# Shaping a minibinder against an anti-sigma factor antagonist

The target, an anti-sigma factor antagonist: MQKDDPLQVDVRDGSAAGTRIYQITGPITLPNLFTFQDSMRQGEPPQLAILDLTQVPYMDSAGMGSIINYFTHCQRRGIKLVIAGVSARVSELFKMTGVDTLIPMKDSIEAAEGLV

The starting design, a 74-residue helical minibinder: MNKKEKKIIFEFLEEYAEYLLSDFDDEEREEIYDKFVDKVIDKLEKDEDVNYETIEELQFDLIFIIRDYLLENR

Predicted structure:
């Protein structure tokens, strides 16, 4: 399972020290779960992790599972996790699973950082 | 569905659960996994026509179990 890499994770610092922004591009599905997971666990742990899902057109159950897996990772290490933006299709999945009651969601990275 | 097919599906769901539970300690994994296995057995014993939808539903069932566990232990 390789070839064609529709999933891309871009990592950058936020405005405040200890804030890290993970911009995800492409679908989050079973074939790319390990790449997704590894990309968000590199380096020093942040104090605030912001997951920008605006460029994720869809995910399956394995993709949703990886989000909860990462939430658990953050919770066990004292990392605050906020989701900054989702497509309408992904938003319906979050609501159906109730993950939006577990993980804070904001409309934008600025809102997730507390700047608006 | 025959015994071989049920075994293959069960093994897949075990691997899926091991991945999702990787950051839980042993006692937490056992509690969550036991609830998940009960769901899997119940559906596979009752279902005459297991398909991709059934497997997807079971994968979401694990997500619900984990979500509830995390909410209870916040």
């Amino acid at each position: 399972m390789q070839k064609d890499d529709p999933l891309q994770v871009d990592v950058r610092d936020g405005s405040a020290a200890g804030t890290r922004i993970y911009q995800i591009t492409g679908p989050i599905t079973l074939p790319n779960l390990f790449t997704f997971q590894d990309s968000m666990r590199q380096g020093e742990p942040p104090q605030l992790a912001i997951l920008d899902l605006t460029q994720v057109p869809y995910m399956d159950s394995a993709g949703m599972g990886s989000i909860i897996n990462y939430f658990t990772h953050c919770q066990r290490r004292g990392i605050k996790l906020v989701i900054a933006g989702v497509s309408a299709r992904v938003s319906e999945l979050f609501k159906m699973t109730g993950v939006d009651t577990l993980i804070p969601m904001k409309d934008s990275i600025e809102a997730a950082e507390g700047l608006v | 569905m025959n015994k071989k097919e049920k075994k293959i599906i069960f093994e897949f769901l075990e691997e899926y659960a091991e991945y999702l539970l990787s950051d839980f300690d042993d006692e937490e994994r056992e509690e969550i996994y036991d609830k998940f296995v009960d769901k899997v057995i119940d559906k596979l014993e009752k279902d005459e026509d297991v398909n991709y939808e059934t497997i997807e539903e079971l994968q979401f069932d694990l997500i619900f179990i984990i979500r509830d566990y995390l909410l209870e232990n916040r």

The site is mostly helical. One side presents the target's Leu30, Leu33 and Phe34, the middle runs from Ser61 to Arg76, and the other side includes Met96, Thr97 and Leu102.

All structures and effects here come from a prediction model, and real binding may differ. Each mutant swaps binder residues in the template, the best design so far, and its swaps are carried forward only where stated.

## The third helix and its neighbours

Problem: Binder Ile66 rests on target Ile68, and binder Leu70 on target Phe71 and Leu102. What follows from isoleucine 66 to leucine with leucine 70 to threonine?

Solution: Predicted binding is much weaker, and no reliable pose emerges. Small, polar threonine probably covers this greasy patch poorly, though either swap could contribute.

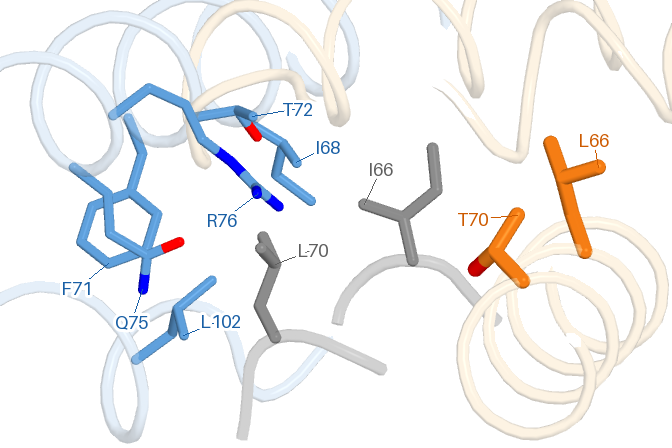
Leucine 70 to threonine and isoleucine 66 to leucine, overlaid on the template's pose near target Ile68, Phe71 and Leu102, with old side chains gray, new ones orange and target residues blue. Here and below, any dashes link polar atoms that lie close in one sampled model; some don't hold up in repeat predictions, and the text doesn't count them.

Problem: Binder Asp23 forms salt bridges with target Arg41 and Arg77, while binder Gln59 hydrogen-bonds to target Ser61. How does aspartate 23 to glutamine with glutamine 59 to serine fare?

Solution: The modelled interaction gets far weaker, leaving the binder's position uncertain. Glutamine may be too long at 23, or serine too short at 59.

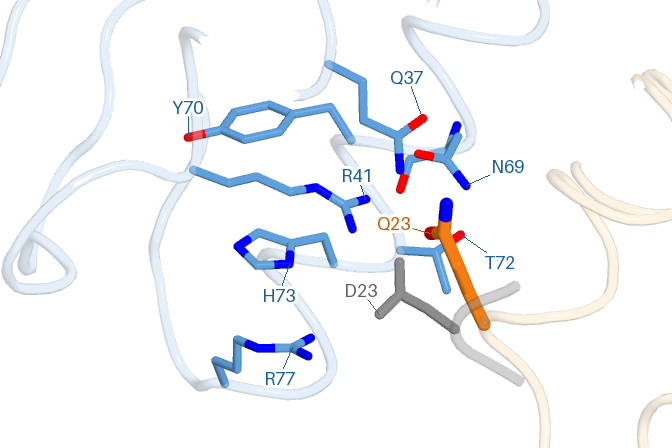
Aspartate 23 to glutamine, overlaid near target Arg41, His73 and Arg77.

Problem: Binder Ile63 lies against target Ser61, Met64, Gly65 and Ile68, and binder Tyr69 grazes target Arg76. What about isoleucine 63 to aspartate with tyrosine 69 to leucine?

Solution: This mutant is predicted to bind far more weakly and finds no convincing placement. Burying a charge in the nonpolar centre is the likelier cause.

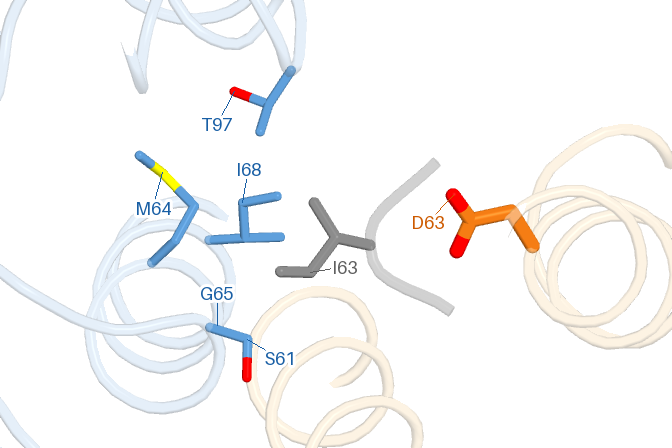
Isoleucine 63 to aspartate, overlaid near target Met64, Gly65 and Ile68.

Problem: Binder Leu20 covers target Gly65, and binder Leu70 meets target Phe71 and Leu102. What comes of leucine 20 to histidine with leucine 70 to phenylalanine?

Solution: Predicted binding is much weaker, without a dependable pose. Glycine lets helices approach closely, so histidine may crowd that spot, as phenylalanine may at 70.

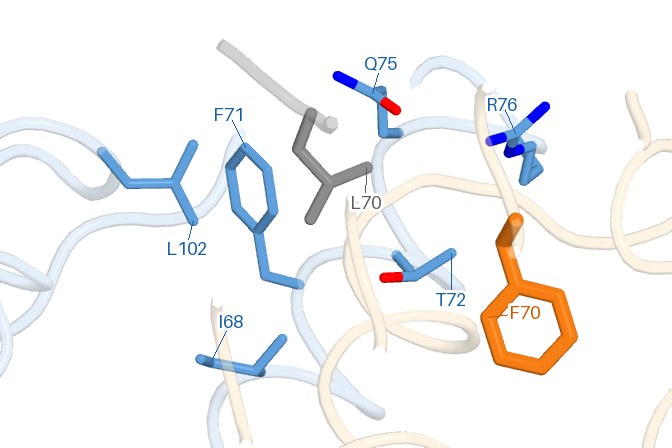
Leucine 70 to phenylalanine, overlaid near target Phe71 and Leu102.

Problem: Binder Glu28 pairs with target Arg76, and binder Gln59 bonds to target Ser61. Where does glutamate 28 to aspartate with glutamine 59 to proline lead?

Solution: The modelled interaction gets much weaker, and the complex is ill defined. Proline lacks the backbone NH a helix needs and probably distorts helix 3. The shorter acid may also miss its partner.

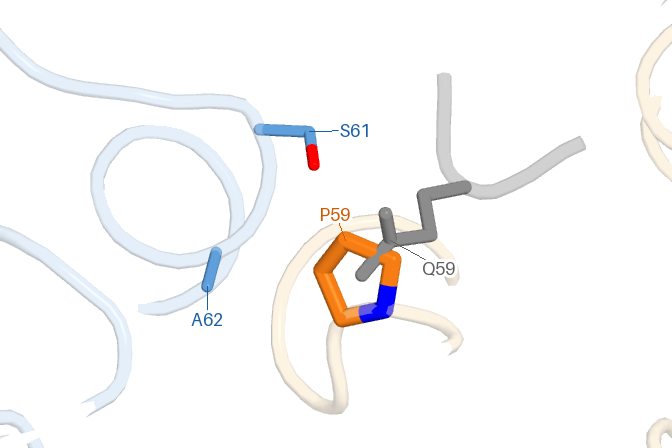
Glutamine 59 to proline, overlaid near target Ser61 and Ala62.

## The flanks of the site

Problem: Binder Phe12 touches target Leu30, while binder Leu70 sits against target Phe71 and Leu102. What does phenylalanine 12 to leucine with leucine 70 to isoleucine do?

Solution: With no trustworthy pose, the mutant is predicted to bind far more weakly. Both swaps stay hydrophobic, so shape may matter: leucine has less reach than phenylalanine, and isoleucine branches beside the backbone.

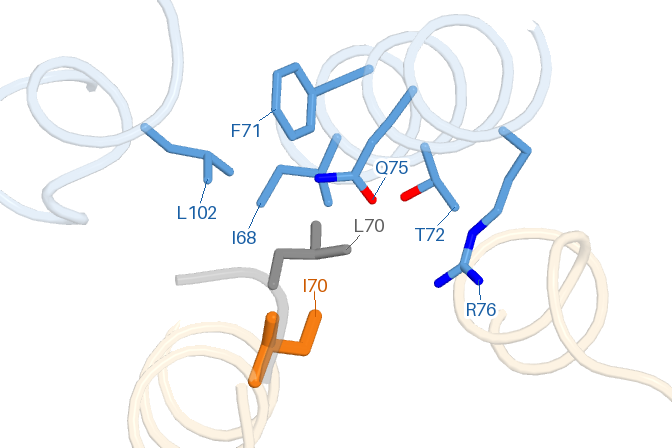
Leucine 70 to isoleucine, overlaid near target Ile68, Phe71 and Leu102.

Problem: Binder Glu56 hydrogen-bonds to the side chain and backbone of target Ser61, and binder Ile66 contacts target Ile68. What happens with glutamate 56 to valine and isoleucine 66 to valine?

Solution: Predicted binding is far weaker, and the placement is unreliable. Valine's side chain cannot hydrogen-bond, which plausibly costs the hold on target Ser61.

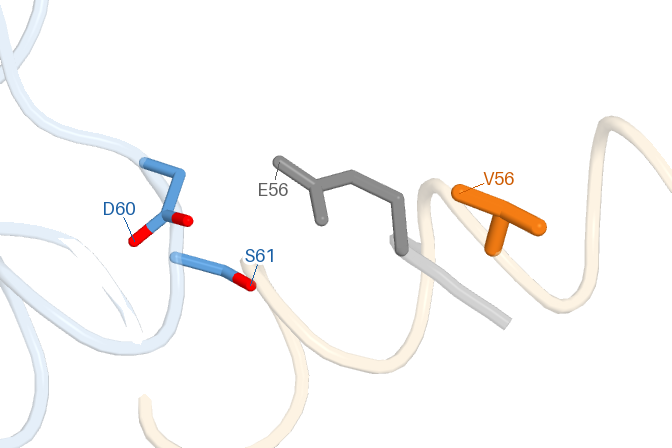
Glutamate 56 to valine, overlaid near target Asp60 and Ser61.

Problem: Binder Phe24 leans on target Thr72 and Arg76. Binder Arg67 bonds to the backbone of target Thr97 and lies along Gly98. What of phenylalanine 24 to tyrosine with arginine 67 to glutamine?

Solution: The modelled interaction gets much weaker, with no settled pose. Glutamine may fall short of that backbone, although tyrosine's added hydroxyl could also interfere.

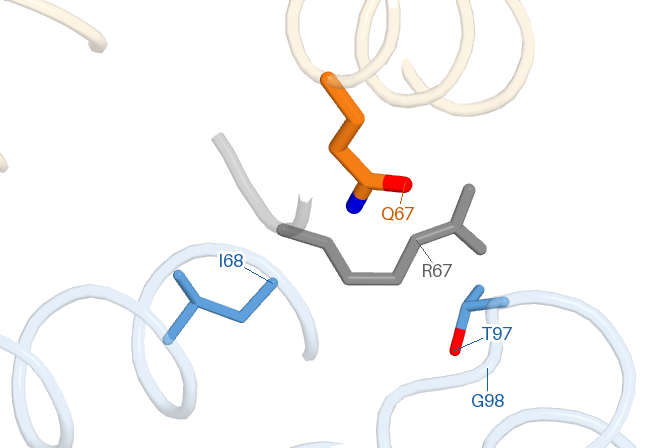
Arginine 67 to glutamine, overlaid near target Thr97 and Gly98.

Problem: Binder Tyr19 spans target Leu33, Phe34, Gln37 and Ser66, and binder Phe60 spans target Ser61, Leu93, Met96 and Thr97. How does tyrosine 19 to glycine with phenylalanine 60 to histidine turn out?

Solution: Predicted binding is far weaker, and no credible complex forms. One ring vanishes and the other turns polar, probably undermining both hydrophobic patches.

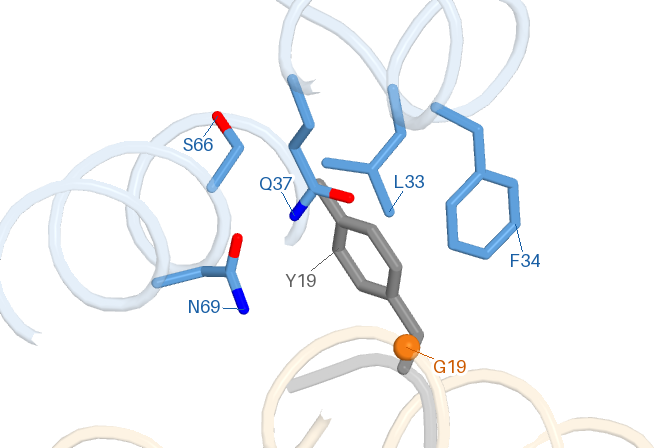
Tyrosine 19 to glycine, with target Leu33, Phe34, Gln37 and Ser66.

Problem: Binder Asp23 adjoins target Arg41, His73 and Arg77, and binder Leu70 covers target Phe71 and Leu102. What results from aspartate 23 to tyrosine with leucine 70 to serine?

Solution: This pair is predicted to bind much more weakly, in no clear orientation. Tyrosine may crowd the loop, while serine offers little nonpolar surface.

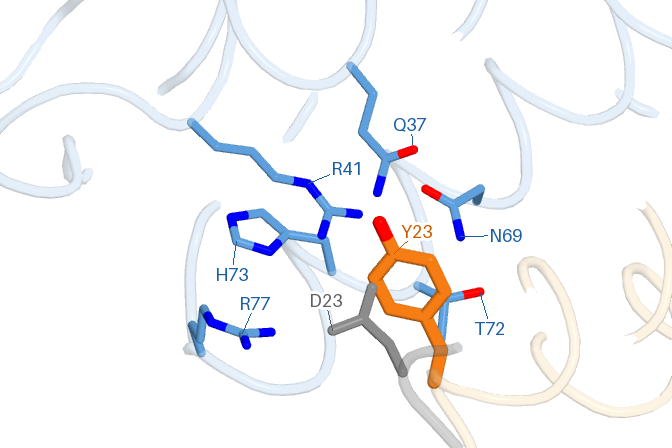
Aspartate 23 to tyrosine, overlaid near target Arg41, His73 and Arg77.

## Around the target's Thr97

Problem: Binder Gln59 bonds to target Ser61, and binder Arg67 to the backbone of target Thr97. What is the effect of glutamine 59 to isoleucine with arginine 67 to glycine?

Solution: Predicted binding is weaker. Binder Ile59 rests against target Ser61, but Gly67 only brushes target Leu102. Losing arginine's hydrogen bond and packing probably matters most, and glycine also loosens helices.

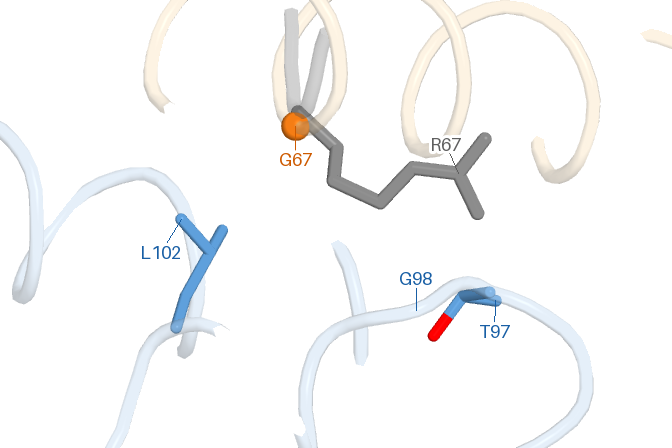
Arginine 67 to glycine, with target Thr97, Gly98 and Leu102.

Problem: Binder Tyr16 sits on target Ala62, and binder Phe64 on target Thr97. What follows from tyrosine 16 to isoleucine with phenylalanine 64 to arginine?

Solution: The mutant is predicted to bind more tightly and becomes the template. Binder Ile16 just grazes target Leu30, while Arg64 keeps the Thr97 contact and hydrogen-bonds to the backbone of target Met96. Arginine suits a helix end with exposed carbonyls, which may explain the gain, though neither swap is tested alone.

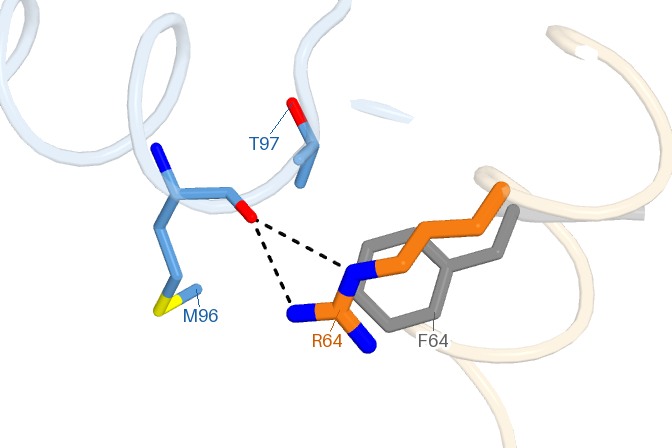
Phenylalanine 64 to arginine, with target Met96 and Thr97.

Problem: Binder Leu20 covers target Gly65, and binder Arg67 now touches target Leu102 as well as Thr97 and Gly98. What about leucine 20 to lysine with arginine 67 to tyrosine?

Solution: The modelled interaction gets far weaker, and the pose becomes doubtful. Lysine may bury a charge, and rigid tyrosine is unlikely to reproduce arginine's backbone bond.

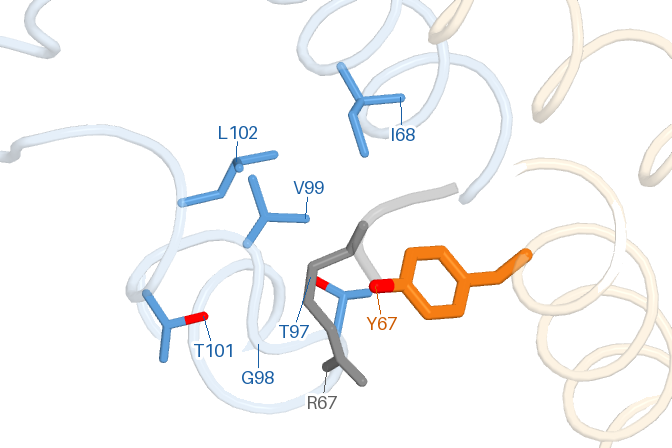
Arginine 67 to tyrosine, overlaid near target Thr97, Gly98 and Leu102.

## Along the target's central helix

Problem: Binder Phe12 meets target Leu30, and binder Asp23 pairs with target Arg41 and Arg77. What comes of phenylalanine 12 to tyrosine with aspartate 23 to serine?

Solution: Predicted binding is weaker. Binder Tyr12 keeps its contact, and Ser23 trades salt bridges for hydrogen bonds to target Asn69. Elsewhere, binder Phe24 no longer presses on target Arg76. The contacts do not single out a cause.

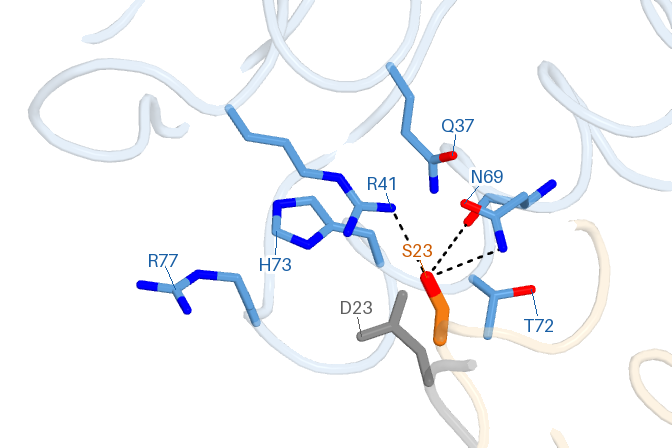
Aspartate 23 to serine, with target Arg41, Asn69 and His73.

Problem: Binder Tyr19 spreads over target Leu33, Phe34, Gln37, Ser66 and Asn69, while binder Glu56 holds target Ser61. How does tyrosine 19 to serine with glutamate 56 to lysine fare?

Solution: This mutant is predicted to bind much more weakly. Binder Ser19 retains only a backbone bond to target Asn69, and Lys56 scarcely reaches target Ser61. Both the missing ring and the lost hydrogen bonds probably count.

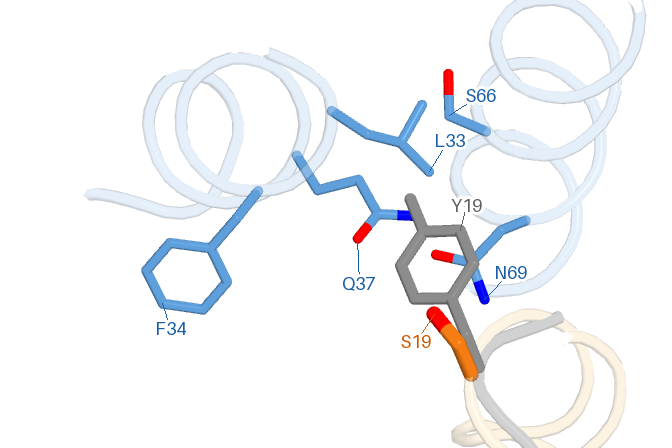
Tyrosine 19 to serine, with target Leu33, Phe34 and Asn69.

Problem: Binder Gln59 bonds to and leans on target Ser61, whereas binder Arg74 has no lasting partner. What happens with glutamine 59 to isoleucine and arginine 74 to glutamine?

Solution: Predicted binding is stronger, so both swaps enter the template. Binder Ile59 nestles against target Ser61, and Gln74 lightly touches target Phe71, Gln75 and Leu102. The hydrogen bond at 59 seems dispensable, pointing to Gly67 as the earlier liability, but either swap could supply this gain.

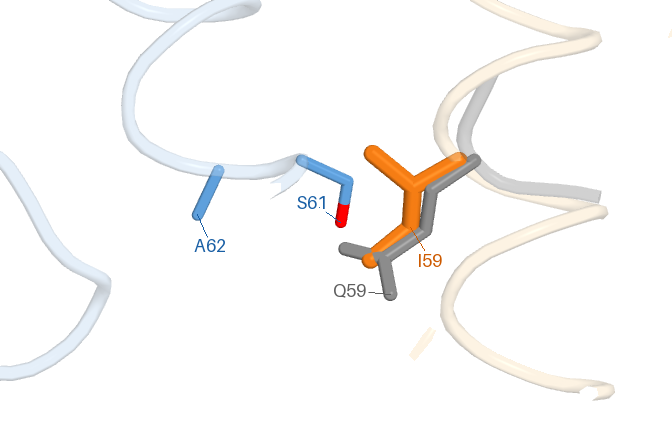
Glutamine 59 to isoleucine, with target Ser61 and Ala62.

Problem: Binder Leu20 lies on target Gly65, and binder Ile66 on target Ile68. Where does leucine 20 to isoleucine with isoleucine 66 to valine lead?

Solution: The modelled interaction gets stronger, and this becomes the template. Both contacts persist, the backbone of binder Ile20 bonds to target Asn69, and binder Tyr19 bonds to the backbone of target Leu33. Compact branched side chains may let the helices settle together. Val66 is tolerated here, suggesting that its earlier partner, Val56, did the damage.

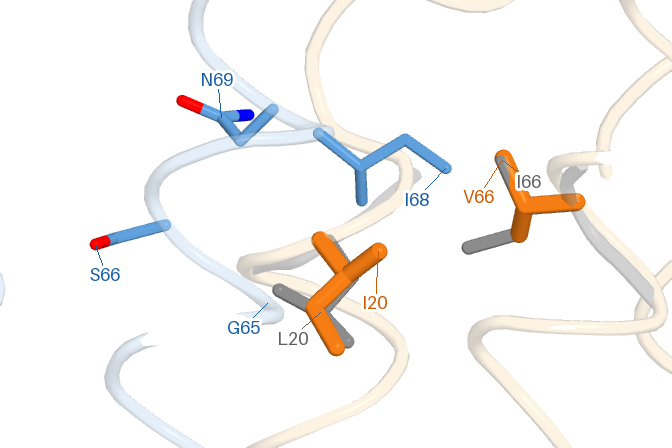
Leucine 20 to isoleucine and isoleucine 66 to valine, with target Gly65, Ile68 and Asn69.

Problem: Binder Asp23 now pairs with target Arg41 and touches Thr72 and His73, while binder Asp38 makes no regular contact. What does aspartate 23 to alanine with aspartate 38 to lysine do?

Solution: Predicted binding is essentially unchanged, and the template stays. Binder Ala23 still touches target Thr72 and His73, and Lys38 has no steady partner. The salt bridge appears optional here, perhaps because water competes for exposed charges.

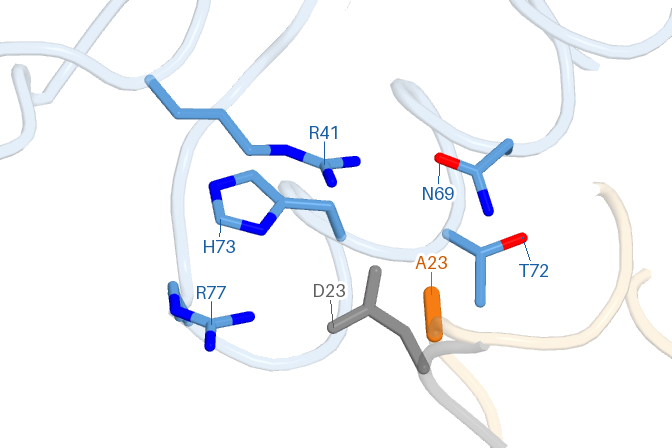
Aspartate 23 to alanine, with target Arg41, Thr72 and His73.

## The whole interface

The best design overall is the last template: MNKKEKKIIFEFLEEIAEYILSDFDDEEREEIYDKFVDKVIDKLEKDEDVNYETIEELIFDLIRIVRDYLLENQ

It carries Ile16, Ile20, Ile59, Arg64, Val66 and Gln74, and is predicted to bind far more tightly than the start, in a confidently modelled pose.

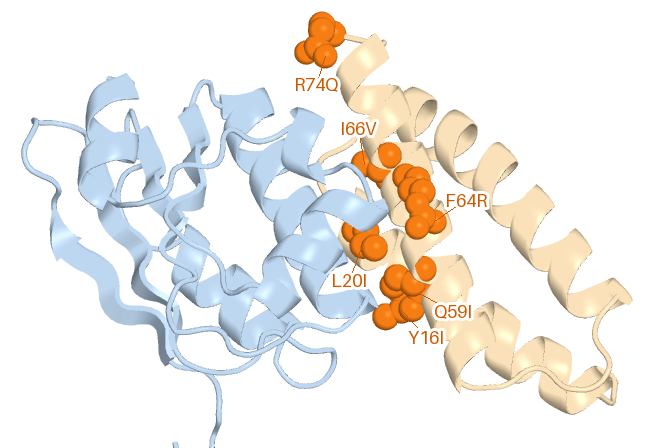
The final complex, with the target pale blue, the binder pale orange and the changed side chains as orange spheres.

The predictions favor a hydrophobic centre, with binder Ile20 and Ile63 over target Gly65, Val66 against target Ile68, and Leu70 against target Phe71 and Leu102. They favor rings on either side: binder Tyr19 on target Leu33 and Phe34, and Phe60 on target Leu93 and Met96. At the rim, they favor binder Glu56 bonding to target Ser61 with Ile59 alongside, and Arg64 and Arg67 reaching the backbone of target Met96 and Thr97. Binder position 23 accepts aspartate or alanine.

Because the swaps come in pairs, individual preferences remain inferences. The predictions disfavor charged or polar residues at binder positions 20 and 63, bulk at 23, proline within helix 3, and replacing Tyr19, Glu56, Arg67 or Leu70.